The target is a zinc finger DksA/TraR C4-type domain-containing protein from a candidate bacterial phylum.

Target sequence: MNTKQYQQALEDEQHIVVAELRTLGVENPENPGDWITTSSGVNEADENVVADRTEDWAARRATLALLETRYKNIIRALNKIEAGTYGTCEICNNAIETARLDANPAARTCKTHLEAEGELEN

Starting nanobody, with residues numbered sequentially along the chain: QVQLVESGGGLAQAGGSLRLSCAASGRTSSLNVMAWFRQPPGKEREFVAAGRRRSGATYYADSVKGRFTISRDNAKNTVYLQMNSLKPEDTAVYYCAAAMFALDFSPSSFKYWGQGTQVTVSS

Here is the predicted structure of the unmutated complex.
Amino acid sequence: MNTKQYQQALEDEQHIVVAELRTLGVENPENPGDWITTSSGVNEADENVVADRTEDWAARRATLALLETRYKNIIRALNKIEAGTYGTCEICNNAIETARLDANPAARTCKTHLEAEGELEN
Amino acid sequence: QVQLVESGGGLAQAGGSLRLSCAASGRTSSLNVMAWFRQPPGKEREFVAAGRRRSGATYYADSVKGRFTISRDNAKNTVYLQMNSLKPEDTAVYYCAAAMFALDFSPSSFKYWGQGTQVTVSS
Repeated sequence: MNTKQYQQALEDEQHIVVAELRTLGVENPENPGDWITTSSGVNEADENVVADRTEDWAARRATLALLETRYKNIIRALNKIEAGTYGTCEICNNAIETARLDANPAARTCKTHLEAEGELEN
Repeated sequence: QVQLVESGGGLAQAGGSLRLSCAASGRTSSLNVMAWFRQPPGKEREFVAAGRRRSGATYYADSVKGRFTISRDNAKNTVYLQMNSLKPEDTAVYYCAAAMFALDFSPSSFKYWGQGTQVTVSS
């Protein structure tokens, strides 16, 4: 498989995901690729202000979690390219469909095992 | 916030050409994939073409390969769809869509959408 196109797409996504992660938090020094949401840093006793800030934290953490998962899958896919194993389903070892890799170069499974992909260990 | 605005739709004869534009505005730095979808009368929205911002890679539905070309002007944050050799089957509302990354080329993988522009191809 010629992987140069997919490597370029993964590096482009990596650049964008890292930029977004930096606006949302700071990378955890003990767990590279695991990000910590930056606090707003305001102490406030107003229940409405506290509620708004709690919701802001939850939204940031949800977005951060999605980006962290994407980041890890990007790195995993790049490592597979370097190792010569890219494009193989982690469940059944069959080739991942080209159309699927075109849309999602960080895909870990073939279309048959799409639902199982979310259950794979990060 | 991202806003997408399509233009360039209209009426064409079979065998003719149209060029659609999609201008992106707002926080566009996170947009990696921009795509065109279309919704024919009485049918569901379907993928037409996609392009990646940095690599320039392009992808097409089989039904439009060789006839349609997606291109991008990064300075204007605008993506184009050049539609040649138009067929009546190309009649649809055409939508511009964008995402940071897509899991597939289905509508559910795209976060931002334009309001659509009508393309009608008469026989």

Everything reported here, structures and outcomes alike, was computed by models, and no experiment has yet tested any of it.

Round 1 combined R53W + R54A in CDR2 of the binder. In the starting design, R53 had no steady contact with the target, while its neighbor R54 lay against target residues D12 and H15 and formed a salt bridge with D12. The double variant was expected to be a far weaker binder, so the starting design remained the template. The model no longer placed either residue with confidence. The pair exchanged two positive charges for a bulky aromatic ring and a small methyl group, and this round alone could not say which change mattered more.

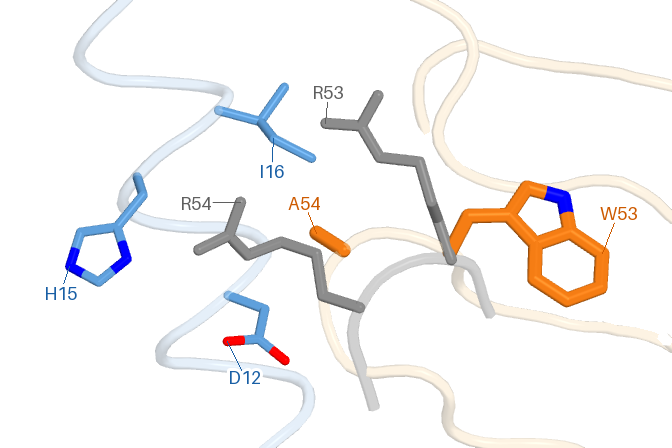
Close-up of R53W and R54A with target residues D12, H15 and I16, showing old side chains in gray, new ones in orange and the target in blue. Here and below, any dashes link polar atoms that lie close in one sampled model; the text goes by what most predictions agree on, which may be fewer bonds.

Round 2 tested R52S, also in CDR2. R52 packed against target residues A9 and P105, paired its charge with E13, and used its side chain to hydrogen-bond to the backbone of D102 and A103. The substitution was expected to hurt badly, and the template was unchanged. No reliable placement emerged for S52. Serine is short and uncharged, so it probably could not replace either the reach of the arginine or its attraction to E13.

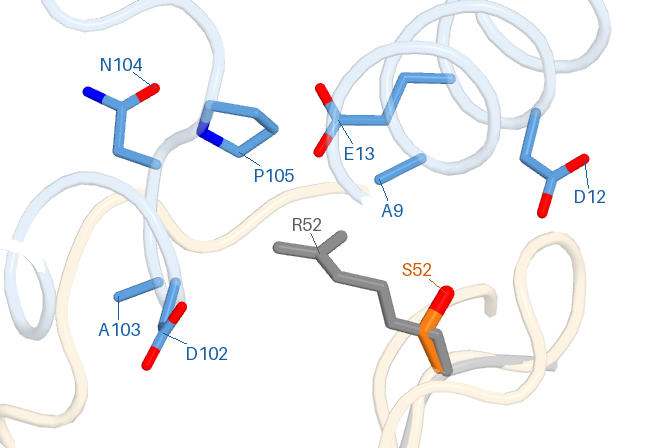
Close-up of R52S laid onto the earlier design's pose, with target residues A9, D12, E13, D102, A103, N104 and P105.

Round 3 moved to CDR3 with F101Y. The phenylalanine packed against V17 and R70 of the target. Predicted binding was much weaker with tyrosine, and the template stayed as it was. The model could not settle Y101 at the interface. The only chemical difference is an added hydroxyl, which suggests that a polar group is poorly tolerated beside a greasy residue such as V17.

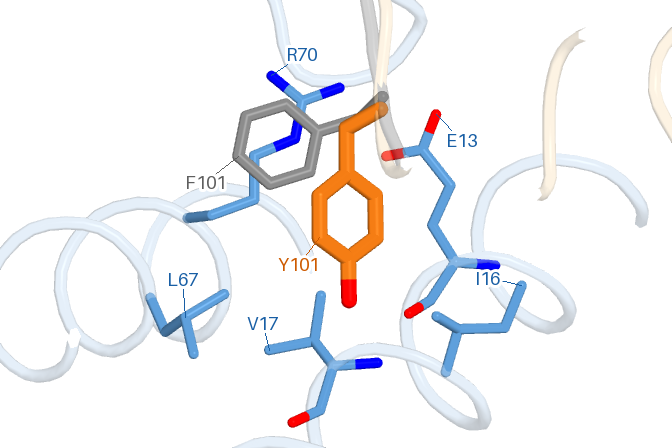
Close-up of F101Y laid onto the earlier design's pose, with target residues E13, I16, V17, L67 and R70.

Round 4 paired A102P + F105V, both in CDR3. A102 made only slight contact with target residues R70, A103 and N104, whereas F105 packed on D102 and A103. The double variant was a better predicted binder and became the new template. P102 kept the same slight contacts, and V105 made only light contact with A99 and A103. Elsewhere on the binder, R54 and F101 now also packed on I16, and Y59 on A103. The smaller valine may have let neighboring side chains sit closer to the target, but the two changes were not tested apart.

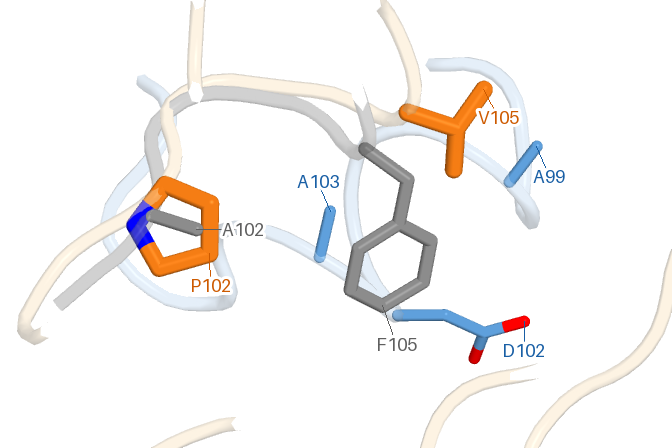
Close-up of A102P and F105V with target residues A99, D102 and A103.

Round 5 applied F101Y + D104N to this template. F101 now packed on E13, I16, V17 and R70, while the binder's D104 grazed R100, A103 and L114. The pair was expected to hurt severely and was not carried forward. Neither new residue received a dependable position. The tyrosine hydroxyl is again a plausible cause, as in round 3, although D104N also removed a negative charge near the target's R100 and may have contributed.

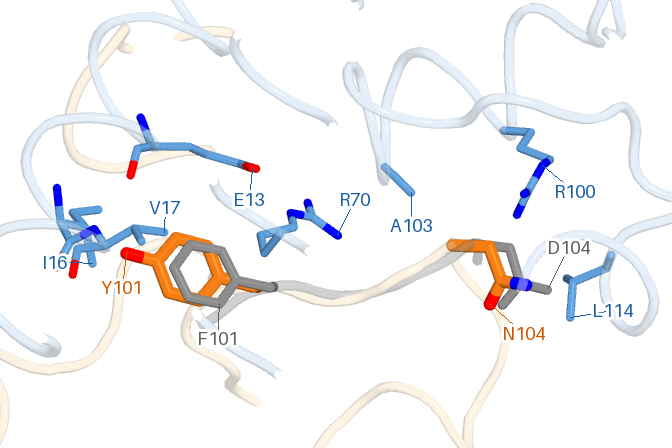
Close-up of F101Y and D104N laid onto the earlier design's pose, with target residues E13, I16, V17, R70, R100, A103 and L114.

Round 6 changed the same two positions differently, to F101W + D104A. The starting contacts were those of round 5: broad packing by F101 and marginal contact by D104. A large predicted loss followed, and the template held. The modelled positions of W101 and A104 were both uncertain. Tryptophan is aromatic but larger than phenylalanine, so it may have been too big for the space, though the loss of the D104 charge cannot be excluded.

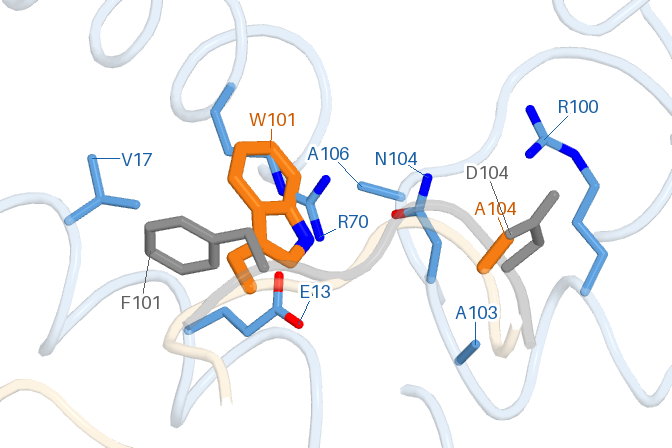
Close-up of F101W and D104A laid onto the earlier design's pose, with target residues E13, V17, R70, R100, A103, N104 and A106.

Round 7 tried R54A by itself. In the template, R54 packed on D12, H15 and I16 and held a salt bridge with D12. Predicted binding was stronger, and R54A joined the template. A54 kept only its packing on D12. The contacts do not explain why giving up a salt bridge should help; at most, they suggest that this one was worth little. The result also points to R53W as the likelier source of the trouble in round 1, with the caution that the two templates differed.

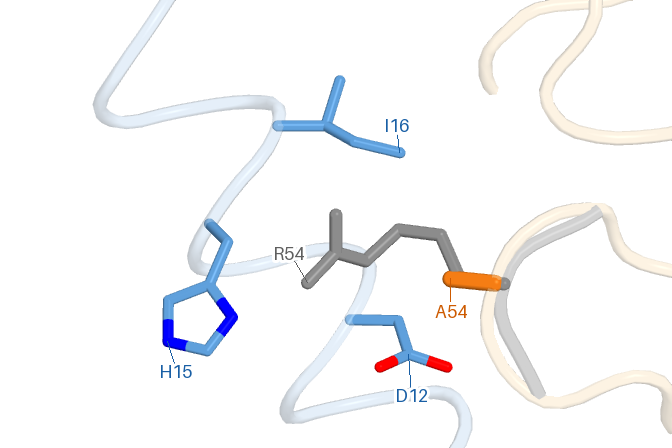
Close-up of R54A with target residues D12, H15 and I16.

Round 8 joined R52Y + S55N in CDR2. R52 still made its salt bridge with E13, its side-chain hydrogen bonds to the backbone of D102 and A103, and its packing on A9 and P105. S55 hydrogen-bonded to D12 through its own backbone. The variant was expected to be a much weaker binder, and the template did not change. Confidence in the placement of both residues was lost. Tyrosine has size but no positive charge to offer E13, a likely reason that also fits R52S, while the part played by S55N remained open.

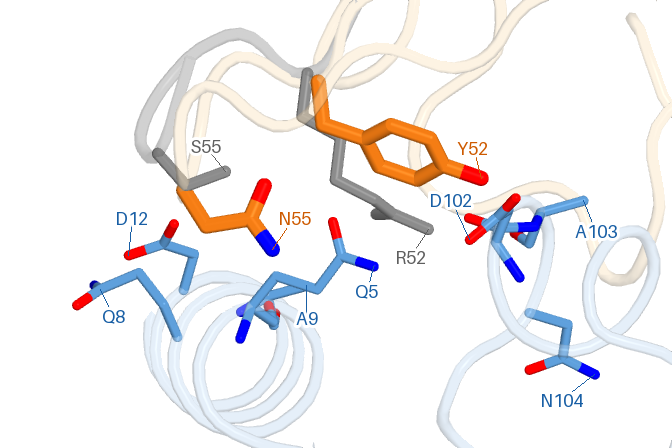
Close-up of R52Y and S55N laid onto the earlier design's pose, with target residues Q5, Q8, A9, D12, D102, A103 and N104.

Round 9 brought together N32H in CDR1 and M100L in CDR3. N32 packed on the target's I16, and M100 on I16 and E20. The combination was a far poorer predicted binder and was dropped. This time the contacts could be followed: H32 still packed on I16, but L100 made only light contact with I16, E20 and L67. F101 gained packing on L67, while R52 lost its packing on A9. Leucine's side chain is shorter than methionine's, which may account for the looser fit at position 100, but the histidine could also have done harm.

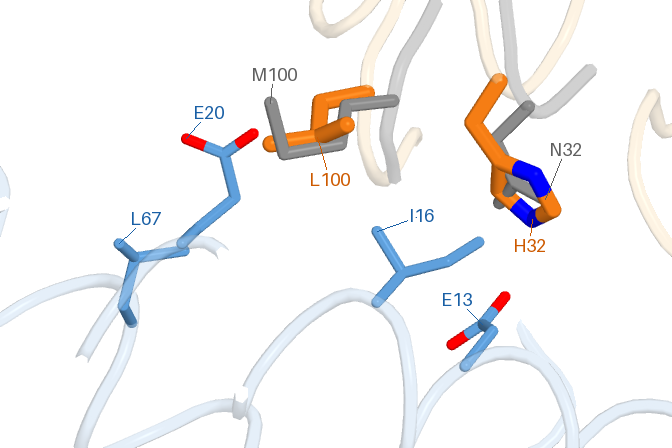
Close-up of N32H and M100L with target residues E13, I16, E20 and L67.

Round 10 introduced Y59R in CDR2. Y59 packed on target residues D102 and A103. The substitution was expected to hurt greatly, and the template was kept. R59 found no trustworthy position, even though a positive charge near D102 might look attractive on paper. It seems that charge did not make up for the uncharged packing surface that tyrosine had supplied.

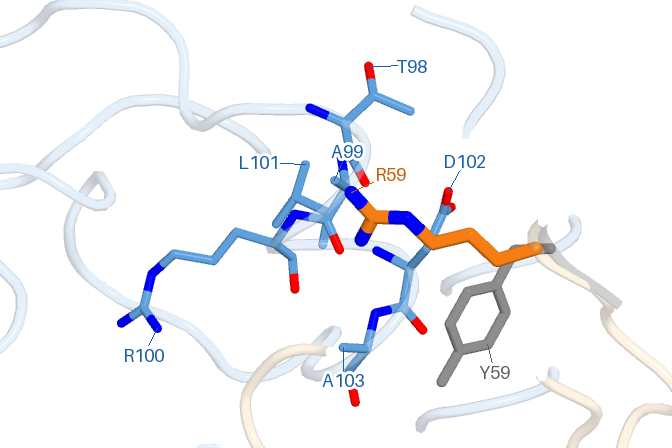
Close-up of Y59R laid onto the earlier design's pose, with target residues T98, A99, R100, L101, D102 and A103.

Round 11 combined Y59M with L103E in CDR3. Y59 packed on D102 and A103, and the binder's L103 hydrogen-bonded to the target's R100 through its backbone. There was a predicted gain, and both substitutions entered the template. M59 retained the packing on D102 and A103, and E103 retained the backbone hydrogen bond, although its negative charge now lay close to that of E117. Methionine is uncharged and long enough to preserve the packing, which probably made it acceptable, but the gain cannot be assigned to either change.

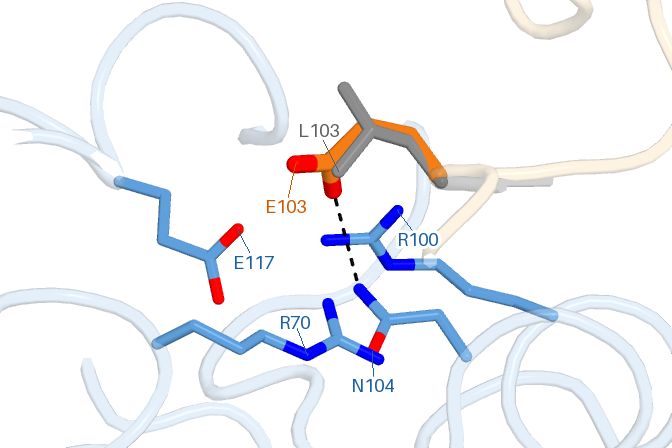
Close-up of L103E with target residues R70, R100, N104 and E117.

Round 12 took M59A + K111A. M59 packed on D102 and A103, while K111, in CDR3, had no steady contact with the target. Predicted binding was much weaker, and the template was retained. A59 packed on D102 alone, and A111 was as free of contact as the lysine had been. S55 gained a backbone hydrogen bond to D12, but S29 lost its hydrogen bond to E20. Alanine's small side chain probably covered too little of the target at position 59, though a contribution from K111A was not ruled out.

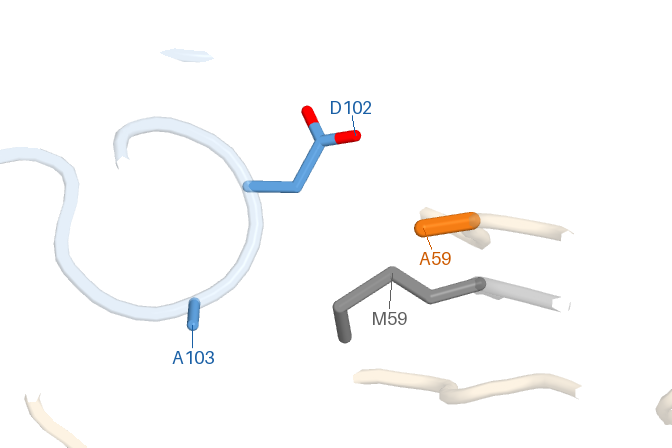
Close-up of M59A with target residues D102 and A103.

Round 13 tested N32P in CDR1. N32 packed on I16. The change was expected to make a far weaker binder, and N32 stayed. The model gave no firm placement for P32. Proline restricts the backbone, which may have kept this loop from adopting the shape it needed.

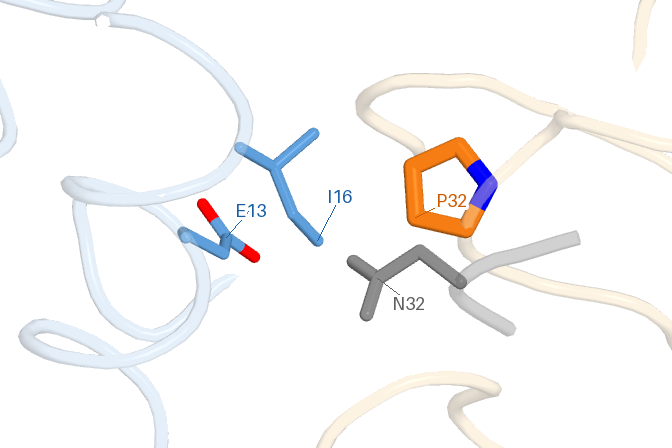
Close-up of N32P with target residues E13 and I16.

Round 14 paired R27M in CDR1 with F101V in CDR3. R27 formed a salt bridge with the target's E20, and F101 packed on E13, I16, V17 and R70. A severe predicted loss resulted, and the template was untouched. Neither M27 nor V101 was placed convincingly. Methionine cannot pair with E20, and valine is smaller than phenylalanine and lacks its ring; either or both could be responsible.

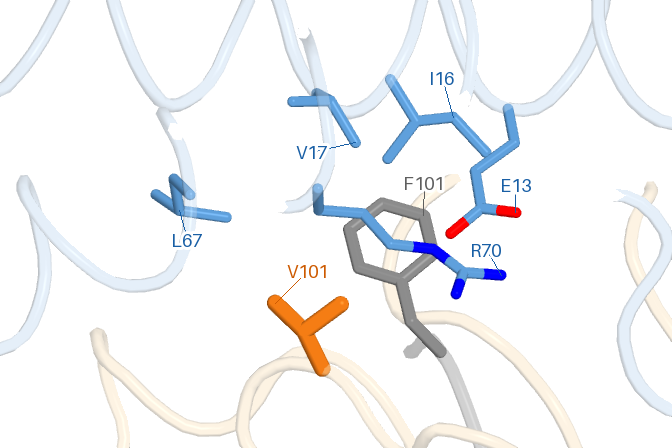
Close-up of F101V with target residues E13, I16, V17, L67 and R70.

Round 15 combined R27L + S55N. R27 bridged to E20, while S55 made only slight contact with D12. The pair was a much poorer predicted binder, and the template carried on unchanged. L27 had no steady contact with the target, and N55 brushed Q8 and D12. The loss of the charge pairing with E20 is the most direct explanation, although S55N changed at the same time.

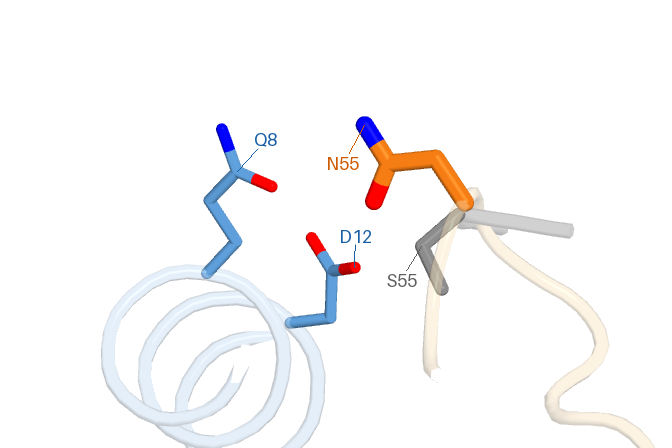
Close-up of S55N with target residues Q8 and D12.

Round 16 joined R27F in CDR1 with P102Y in CDR3. R27 again supplied the salt bridge to E20, and P102 lightly touched A103 and N104. The variant was expected to bind far less well, and the template remained. Both new residues were left without a clear position. Phenylalanine is bulky but uncharged, so it too would leave E20 unpaired; the large tyrosine at 102 may have added to the damage.

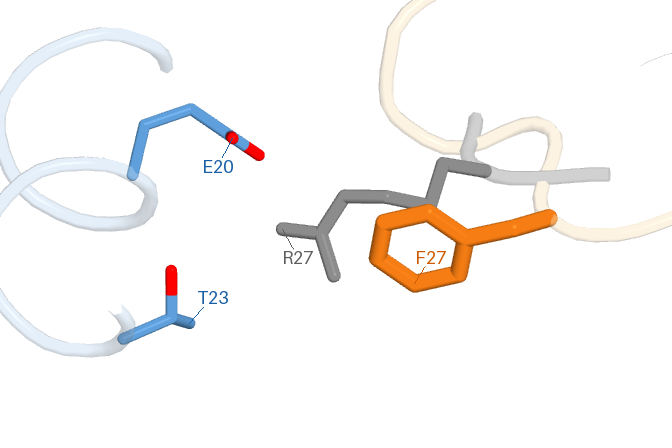
Close-up of R27F laid onto the earlier design's pose, with target residues E20 and T23.

Round 17 tried R52Y + V105M. R52 kept its full set of contacts with A9, E13, D102, A103 and P105, and V105 only skimmed A103. Predicted binding fell sharply, and neither change was adopted. The poses of Y52 and M105 were unreliable. Losing the positive charge opposite E13 again fits, with V105M as a possible second cause.

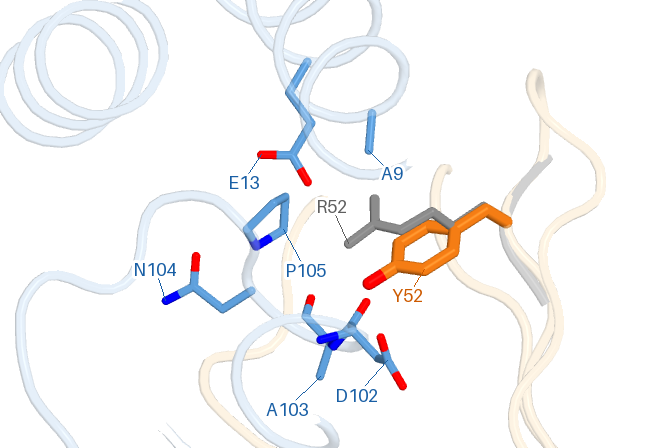
Close-up of R52Y laid onto the earlier design's pose, with target residues A9, E13, D102, A103, N104 and P105.

The best design overall was therefore the template that emerged from round 11. It carries R54A, Y59M, A102P, L103E and F105V, and it is predicted to be a far stronger binder than the starting nanobody.

Best design: QVQLVESGGGLAQAGGSLRLSCAASGRTSSLNVMAWFRQPPGKEREFVAAGRRASGATMYADSVKGRFTISRDNAKNTVYLQMNSLKPEDTAVYYCAAAMFPEDVSPSSFKYWGQGTQVTVSS

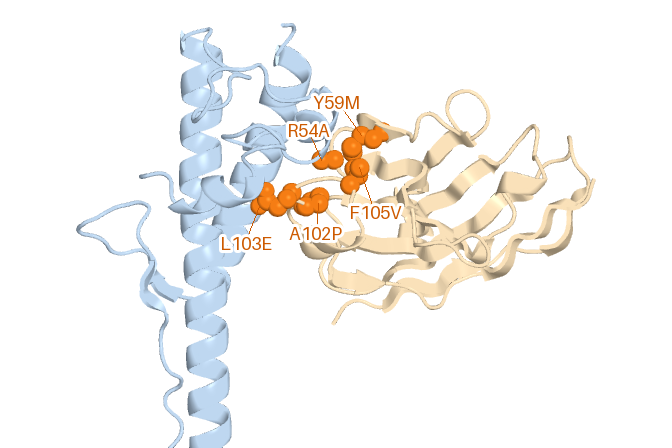
The whole final complex, with the target in pale blue, the binder in pale orange and the side chains that differ from the start as orange spheres.

Taken together, the predictions favor a binder that answers this target's acidic residues with well-placed arginines and covers its greasy patches with side chains of the proper size. Position 52 needs arginine, which reaches E13 and the backbone of D102 and A103; serine failed alone, and tyrosine failed in two different pairs. Position 27 also appears to need a positive charge for E20, though each of its three replacements came with a partner.

Position 101 calls for phenylalanine against E13, I16, V17 and R70. Tyrosine hurt by itself, while tryptophan and valine were tested only in company. Position 59 favors an uncharged side chain long enough to cover D102 and A103: methionine was accepted, arginine was not, and alanine looked too small. N32 and M100 are best kept beside I16, with the evidence on M100 resting on one paired test.

More arginine is not always better, since alanine was preferred at position 54. Proline at 102, glutamate at 103 and valine at 105 belong to the best design, but their separate contributions are unknown, and E103's closeness to E117 remains a possible weak point. The effects of changing S55 and D104 are also unresolved. What the predictions advise against is removing the charge at 52 or 27, altering the ring at 101, or placing proline at 32.